A lone tyrosine stands out in the site examined here: it lies in a strand, while the other residues, including three prolines and a lysine, sit in loops. The target was a PBP domain-containing protein from Oceanospirillales, possibly just one domain of it, and the binder was a nanobody of 112 residues.

Target sequence: MHPIWRSLPLILLLMLLTRSGALYAEQTQIIAHPGVPVSYLSFQQLKAIFTSKQSVWPTGERISLFVLPASHPLQKAFCAEQMRLYCYQLERSWQRLLYSGFGTPPQQVEDERQLVQKVASTPGAIGFARKDYVDTQIKIIRVR

Starting nanobody: EVQLVESGGGLVQAGGSLRLSCVASGITLSGYDMAWYRQPPGNERDWVATIGDGYTFYADSVKGRFTVSRDNAKNTLYLQMNSLEPEDTATYYCWDQDDQIWGQGTLVTVSS

The predicted pose of the binder on its target:
Amino acid sequence: MHPIWRSLPLILLLMLLTRSGALYAEQTQIIAHPGVPVSYLSFQQLKAIFTSKQSVWPTGERISLFVLPASHPLQKAFCAEQMRLYCYQLERSWQRLLYSGFGTPPQQVEDERQLVQKVASTPGAIGFARKDYVDTQIKIIRVR
Amino acid sequence: EVQLVESGGGLVQAGGSLRLSCVASGITLSGYDMAWYRQPPGNERDWVATIGDGYTFYADSVKGRFTVSRDNAKNTLYLQMNSLEPEDTATYYCWDQDDQIWGQGTLVTVSS
């Protein structure tokens, strides 16, 4: 009488490991300075803004983009979830602007707290944060 | 056609109060995100306050003195301005964030 149940804990552990990986997927939201004159963006408008194809708000104010380094997990989540592209594609679009002399590349900050703080304090600013981030000094932009 | 008409501007002494109104037509304000902007003489248009569904935001220069509100039954946006200062002198505009439409503006002059 030897133990069929010795393999059960290993199988259950493997199932838990695979499920745990899925449970850690990040979710992102678009955040903006409260003075930004829109509350909604279409997917196409969001792409135009974050690729710097659109550089002004409808009121004429300049758009200030804040992002994280491409290696940062939240930046990768933003690229995949909100932009539906790899972050190197987004970086390529910014490098094209810099090389051509058109537009201003996004301002890179080091972590989410700095990103949220810069957005909250910079008129015309837009960025992103984790979906569960709570801050009373930022506006949440709904996409689509 | 969406139209926004501001009123309630005028001349007021420093320390005084005014309430601005923005009457909307062609939309129902309920569920819209609306804002107040102001343009001081010879300067750019500056953001003042935003009201949305369950939230309000204020520029630092007006926090604690100005209150944005709305009356959905009257389809009207309000800006209550208290403790007015000469630097609050400007033409005040309401802005419809959803339709991207400006009102005509109402002039506020704060004298010393």
């Amino acid at each position: 009488m030897h133990p069929i149940w010795r393999s059960l804990p290993l199988i259950l552990l493997l199932m838990l490991l695979t499920r745990s990986g899925a449970l850690y997927a990040e979710q992102t939201q678009i955040i903006a300075h409260p003075g930004v004159p829109v509350s909604y963006l279409s997917f196409q408008q969001l792409k135009a803004i974050f690729t710097s194809k659109q550089s002004v708000w409808p009121t004429g104010e300049r758009i200030s983009l804040f992002v994280l380094p491409a290696s940062h997990p939240l930046q990768k989540a933003f690229c995949a979830e909100q932009m539906r592209l790899y972050c190197y594609q987004l970086e390529r679009s910014w490098q094209r602007l810099l090389y051509s002399g058109f537009g201003t590349p996004p301002q890179q900050v080091e972590d989410e707290r700095q990103l949220v703080q810069k957005v909250a304090s910079t008129p015309g600013a837009i960025g992103f944060a984790r979906k569960d981030y709570v801050d009373t000094q930022i506006k949440i932009i709904r996409v689509r | 056609e969406v139209q926004l008409v501001e009123s309630g501007g005028g001349l007021v002494q420093a320390g005084g109060s005014l309430r601005l109104s923005c009457v909307a037509s062609g939309i129902t304000l309920s569920g819209y995100d609306m804002a107040w902007y102001r343009q001081p003489p010879g300067n750019e248009r500056d953001w003042v306050a935003t009201i949305g569904d369950g939230y309000t935001f204020y520029a630092d220069s007006v926090k604690g003195r100005f209150t944005v509100s709305r009356d959905n039954a009257k389809n009207t946006l309000y800006l209550q301005m208290n403790s007015l200062e000469p630097e609050d002198t400007a033409t005040y505009y309401c802005w419809d964030q959803d339709d991207q439409i400006w009102g005509q503006g109402t002039l506020v002059t704060v004298s010393s």

All structures and effects on binding were computed rather than measured, and may be mistaken. Residues are numbered sequentially along each chain, not by an antibody scheme. Each round made one or two swaps in the template, the best design up to that point. The first template was the starting nanobody, which could not be placed reliably on the target.

## Round 1: D53E and Q100V

Combining D53E in CDR2 with Q100V in CDR3 gave a design that ranked worse than the template. One swap lengthened an acidic side chain, and the other replaced an amide with a branched hydrocarbon. Neither design had a dependable pose, so contacts could not explain the difference.

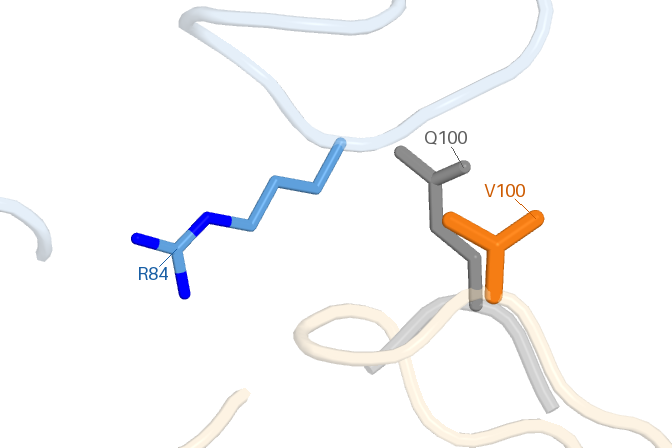
Q100V near target Arg84, with the old binder laid onto the new pose; in the close-ups, old side chains are gray, new ones orange and target residues blue. Only one of the repeated predictions is pictured each time, with dashes for its possible hydrogen bonds; only those that persist from model to model count as bonds in the text.

## Round 2: Y55E and W95M

With Y55E in CDR2 and W95M in CDR3, the nanobody ranked lower. Two aromatic rings gave way to flexible chains, one of them charged. The binder's position remained uncertain, leaving the cause open.

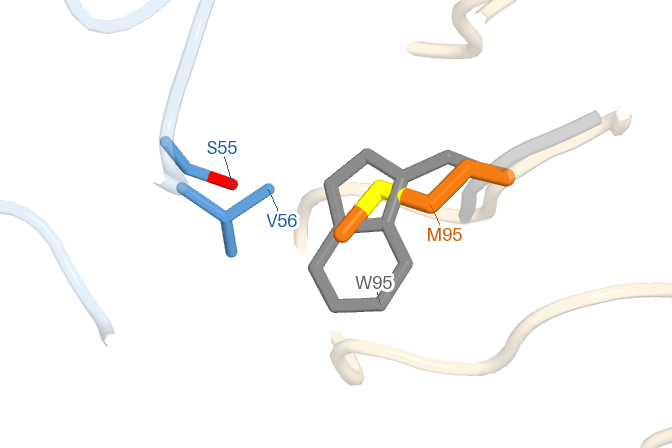
W95M near target Ser55 and Val56, with the old binder laid onto the new pose.

## Round 3: F57L and Q97R

The pair F57L in CDR2 and Q97R in CDR3 also ranked worse. It removed a ring and added a positive charge, again without yielding an interface that could be interpreted. The starting nanobody stayed the template.

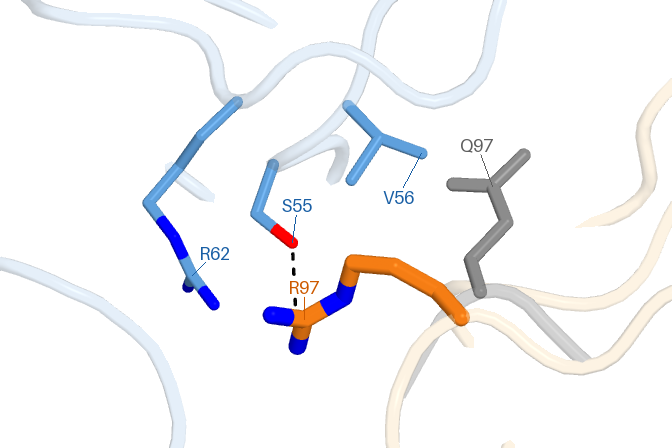
Q97R near target Ser55, Val56 and Arg62, with the old binder laid onto the new pose.

## Round 4: D53E and G54S

Two neighbouring CDR2 swaps, D53E and G54S, ranked better and were carried forward. The nanobody now had a modelled interface, although neither new residue touched the target consistently. Serine allows fewer backbone conformations than glycine, so the pair may have acted through the shape of the loop. Neither swap was tested alone, and the credit belongs to both together.

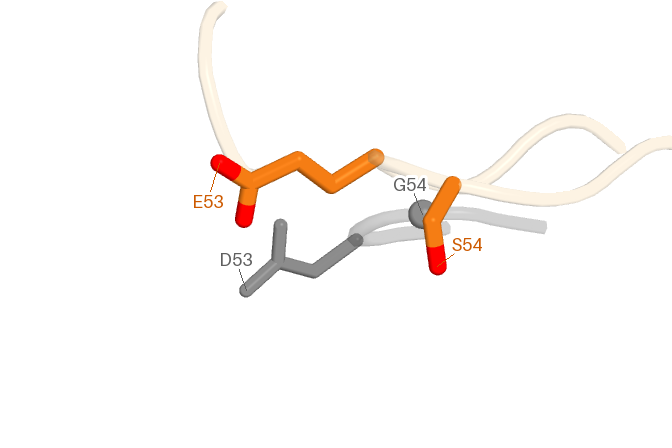
D53E and G54S, with no target residue close enough to be drawn.

## Round 5: D33Y and D98E

D33Y in CDR1, together with D98E in CDR3, ranked below the new template. The binder's Asp33 had rested against target Ser39 and formed a hydrogen bond with it, while its Asp98 only grazed target Tyr40. The variant could not be positioned with confidence. Replacing a small carboxylate with a bulky ring may have disturbed the Ser39 contact, but the two swaps could not be separated.

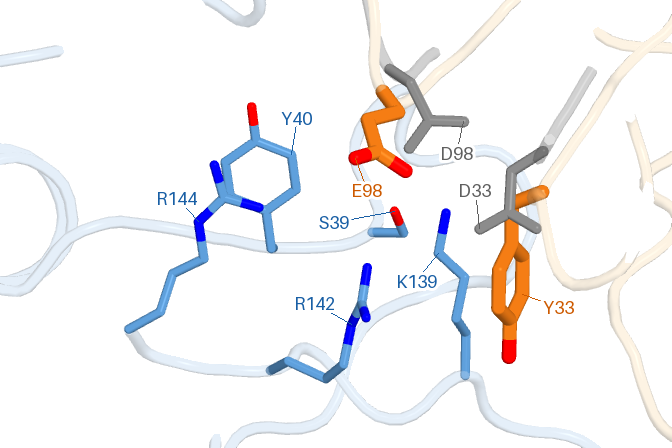
D33Y and D98E with target Ser39, Tyr40, Lys139, Arg142 and Arg144.

## Round 6: D33E

On its own, D33E ranked far worse. The swap kept the negative charge and added only one methylene group, yet the pose in which Asp33 bonded to target Ser39 gave way to an uncertain one. In this template, preserving the charge was evidently not enough.

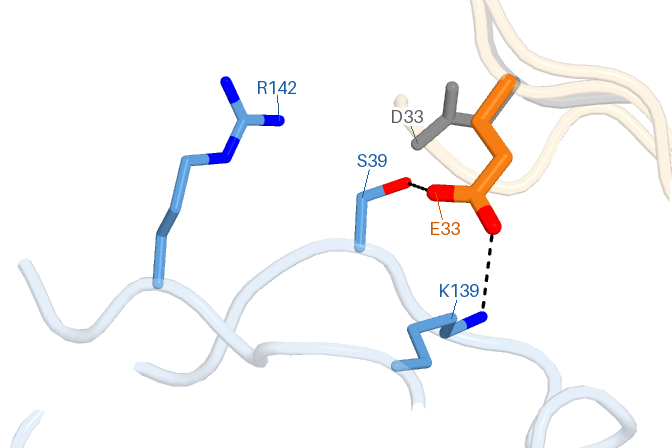
D33E with target Ser39, Lys139 and Arg142.

## Round 7: D33G and F57M

A design carrying D33G and F57M ranked far lower. In the template, the binder's Phe57 lay against target Pro34, Ile138 and Lys139, bridging two stretches of chain. Methionine lacks that flat ring, and glycine has no side chain to offer target Ser39. No reliable pose remained, and either loss could have been responsible.

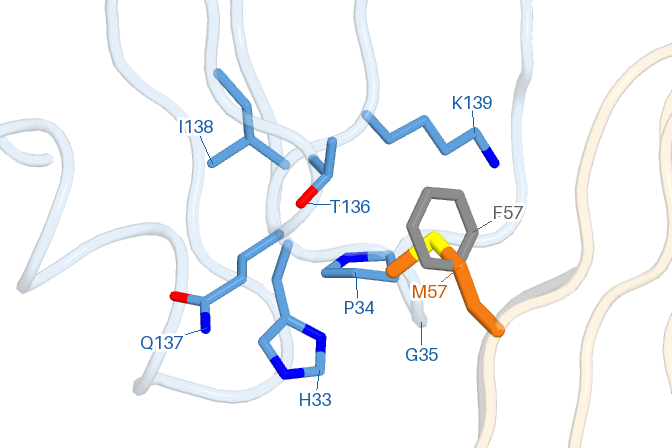
F57M on the earlier design's pose, near target His33 to Gly35 and Thr136 to Lys139.

## Round 8: D33E and D98R

When D33E was paired with D98R, the design ranked far better and became the template. The binder's Glu33 lay against target Ser39 and Lys139 and formed a salt bridge with the lysine, in place of the hydrogen bond from Asp33 to Ser39. The binder's Gln97 gave up its own hydrogen bond to Lys139 and its contact with target Pro37.

Since D33E alone had ranked far worse, D98R made the difference in this background. The contacts did not show why, because Arg98 only brushed target Tyr40, as Asp98 had. The charge reversal may have changed the local electrostatics or the conformation of CDR3.

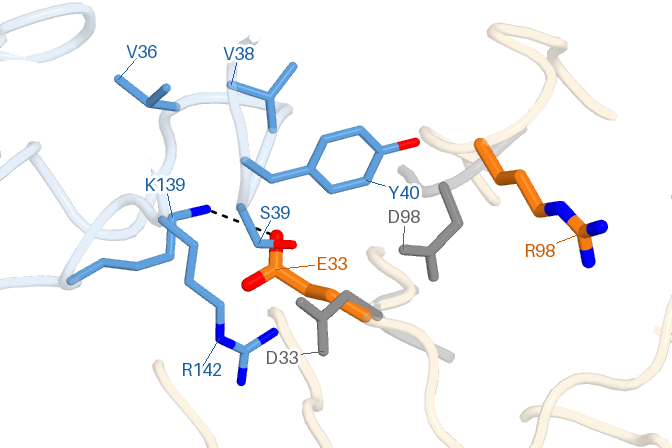
D33E and D98R with target Val36, Val38, Ser39, Tyr40, Lys139 and Arg142.

## Round 9: F57W and Q100F

Introducing F57W and Q100F produced a lower-ranking design. The binder's Trp57 kept the contacts with target Pro34, Ile138 and Lys139 and added a hydrogen bond to the backbone of Thr136. Its Phe100 met target Pro58, as Gln100 had. However, the binder's Glu33 no longer lay against Ser39. The larger rings may have shifted the nanobody slightly, at a cost that the new hydrogen bond did not repay.

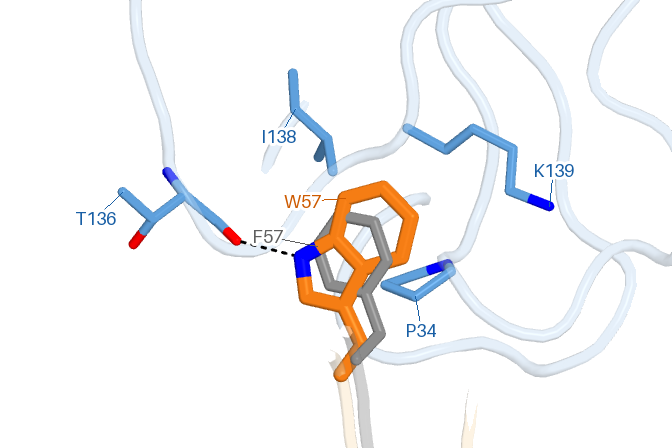
F57W with target Pro34, Thr136, Ile138 and Lys139.

## Round 10: R98L and Q100N

The CDR3 swaps R98L and Q100N ranked far worse. Leucine removed the positive charge beside target Tyr40, and asparagine shortened the side chain that had reached target Pro58. The pose became unreliable. This was consistent with a role for Arg98 beyond its slight contact, though Q100N may have contributed.

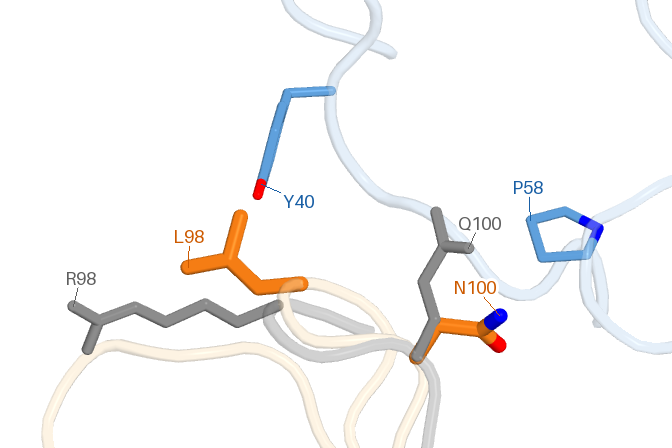
R98L and Q100N on the earlier design's pose, near target Tyr40 and Pro58.

## Round 11: F57M and Q97N

F57M with Q97N ranked far below the template. The binder's Gln97 had run along target Val38, Ser39 and Tyr40, hydrogen bonding to both the side chain and the backbone of Ser39. Asparagine offers the same amide on a shorter stem and may have fallen short of those partners. The Phe57 ring was removed too, so the loss of a dependable pose could not be assigned to one swap.

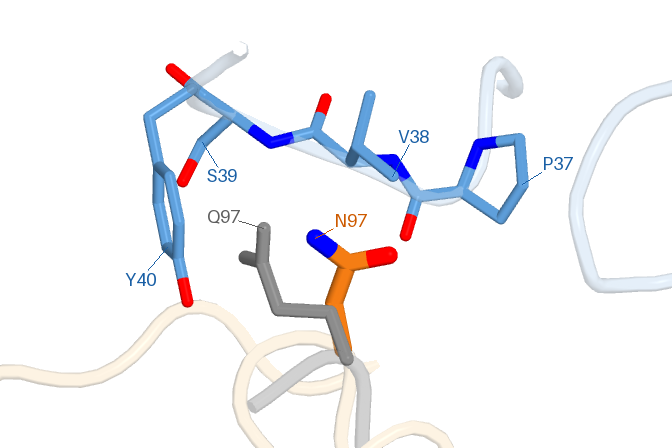
Q97N on the earlier design's pose, near target Pro37 to Tyr40.

## Round 12: F57L and W95M

Making F57L and W95M together left the design ranked far lower. The binder's Trp95 had covered target Pro37, Pro58 and Thr59 and made a hydrogen bond to the Pro37 backbone. Methionine provides neither the broad face of an indole nor its NH donor. Aromatic rings stack well on proline, and removing two of them plausibly explained why the variant found no clear position.

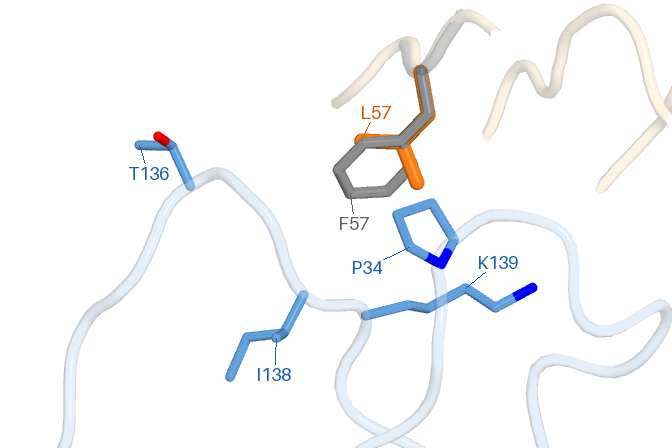
F57L on the earlier design's pose, near target Pro34, Thr136, Ile138 and Lys139.

## Round 13: Y32D

The single CDR1 swap Y32D ranked higher and was adopted into the template. Neither the tyrosine nor the aspartate made lasting contact with the target, so direct contacts did not account for the gain. An effect on the loop that presents the neighbouring Glu33 was one possibility.

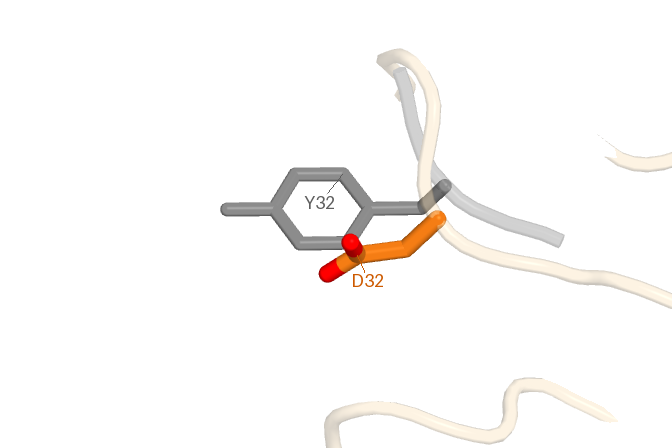
Y32D, with no target residue close enough to be drawn.

## Round 14: Q97V and R98W

With Q97V and R98W, the nanobody ranked far worse. In this template, the binder's Gln97 bonded to the backbone of target Tyr40 as well as to Ser39. A valine side chain cannot form hydrogen bonds, and tryptophan replaced the charge of Arg98 with a bulky ring. Either change might have led to the uncertain pose that followed.

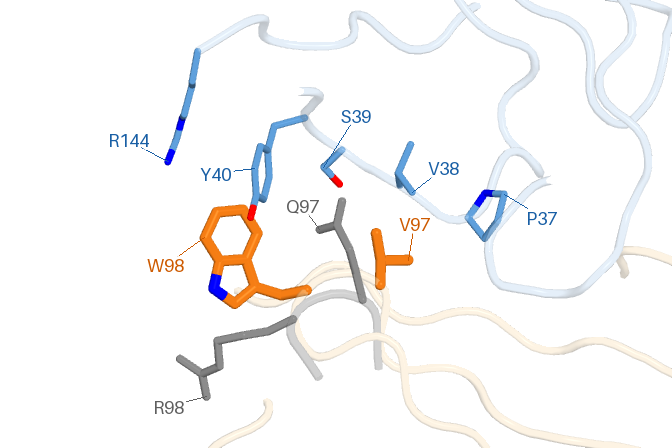
Q97V and R98W with target Pro37 to Tyr40 and Arg144.

## Round 15: E33D

Restoring the original aspartate through E33D ranked worse. The binder's Asp33 kept the salt bridge with target Lys139 but no longer lay snugly against that residue or Ser39, and the binder's Gln97 lost its packing against target Tyr40. With Arg98 and Asp32 present, the longer acid appeared to fit better, reversing the preference seen in round 6.

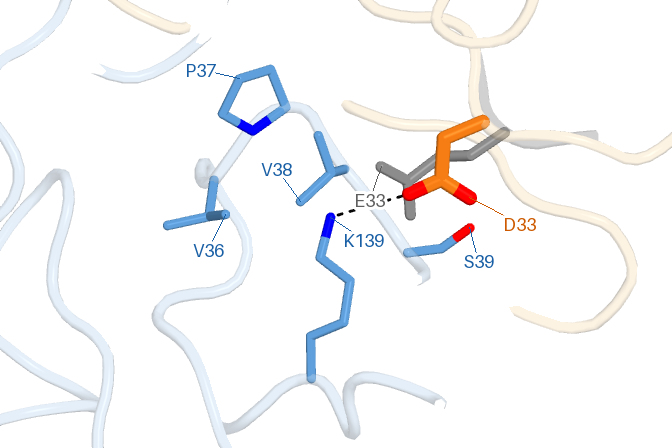
E33D with target Val36 to Ser39 and Lys139.

## Round 16: F57L

Tested alone, F57L ranked far lower. The binder's Leu57 still touched target Pro34 but no longer reached Ile138 or Lys139. The effect spread to CDR3, where Trp95 lost its hydrogen bond to the backbone of target Pro37, and Gln97 its packing against Ser39 and Tyr40. The ring seemed to seat the whole nanobody in a way that a smaller hydrophobic side chain could not.

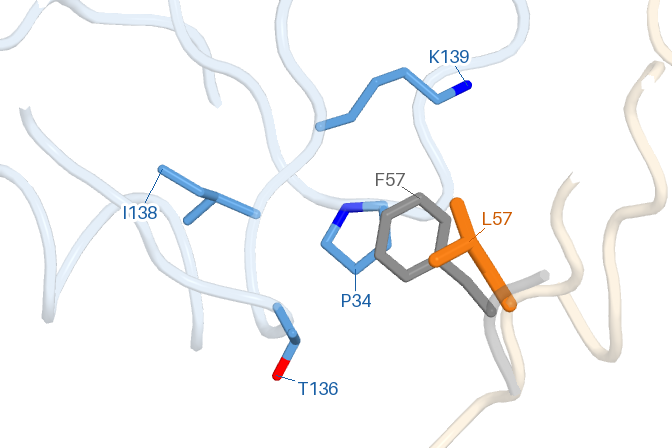
F57L with target Pro34, Thr136, Ile138 and Lys139.

## Round 17: E33N

The swap E33N ranked far worse than the template. Asparagine is about the size of aspartate but neutral, so it could not maintain the salt bridge with target Lys139. Aspartate had preserved a pose in this same template and asparagine did not, which suggested that charge mattered more than length here.

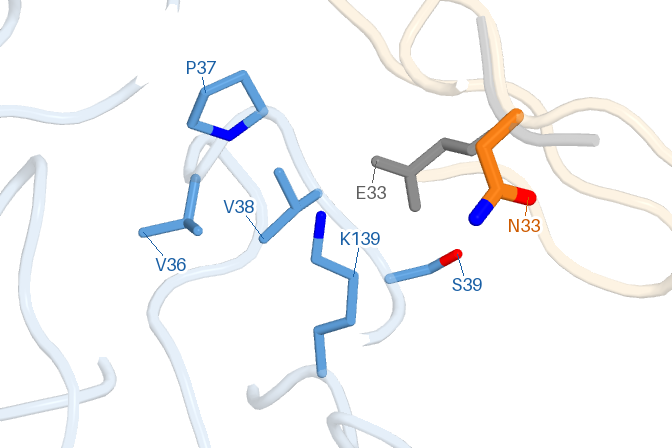
E33N on the earlier design's pose, near target Val36 to Ser39 and Lys139.

## Round 18: F57S and Q97D

Together, F57S and Q97D ranked far lower. Serine was presumably too small to span target Pro34, Ile138 and Lys139, while aspartate lacked the reach and the amide donor that Gln97 had offered to Ser39 and Tyr40. The variant had no trustworthy pose, and the share of each swap remained unknown.

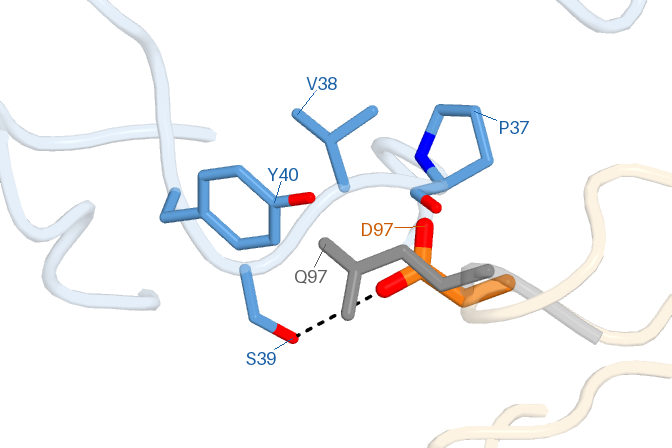
Q97D with target Pro37 to Tyr40.

## The resulting design

The best design was the template from round 13, which carried Y32D, D33E, D53E, G54S and D98R. It ranked far better than the starting nanobody, and its interface was predicted with confidence.

Final nanobody: EVQLVESGGGLVQAGGSLRLSCVASGITLSGDEMAWYRQPPGNERDWVATIGESYTFYADSVKGRFTVSRDNAKNTLYLQMNSLEPEDTATYYCWDQRDQIWGQGTLVTVSS

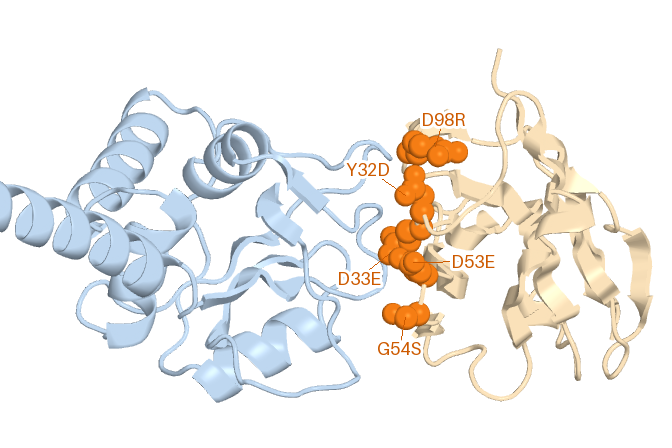
The whole final complex, with the target in pale blue, the binder in pale orange and the side chains that differ from the start as orange spheres.

## What the target wanted from a binder

The predictions favored a binder that followed the target from His33 to Tyr40, with aromatic rings against the prolines and polar groups on the serine, lysine and exposed backbone. Single swaps gave the firmest evidence. Binder position 57 suited phenylalanine, spanning target Pro34, Ile138 and Lys139. Binder position 33 called for an acid facing Lys139, preferably glutamate when accompanied by Arg98.

In CDR3, the models favored Trp95 over target Pro37, Pro58 and Thr59, Gln97 bonding along Ser39 and Tyr40, and Gln100 against Pro58, although these positions were only changed in pairs. Three untested framework residues completed the interface: Tyr37 bonded to the backbone of target Gly35, Trp47 covered target His33 to Gly35, and Trp102 met target Thr59. The binder's Asp32, Glu53, Ser54 and Arg98 were worth keeping despite little or no direct contact.

The predictions argued against smaller, non-aromatic residues at binder position 57, a neutral residue at 33, and Glu33 combined with Asp98. Less directly, they also discouraged replacing Trp95 or Gln97, and enlarging positions 57 and 100 together.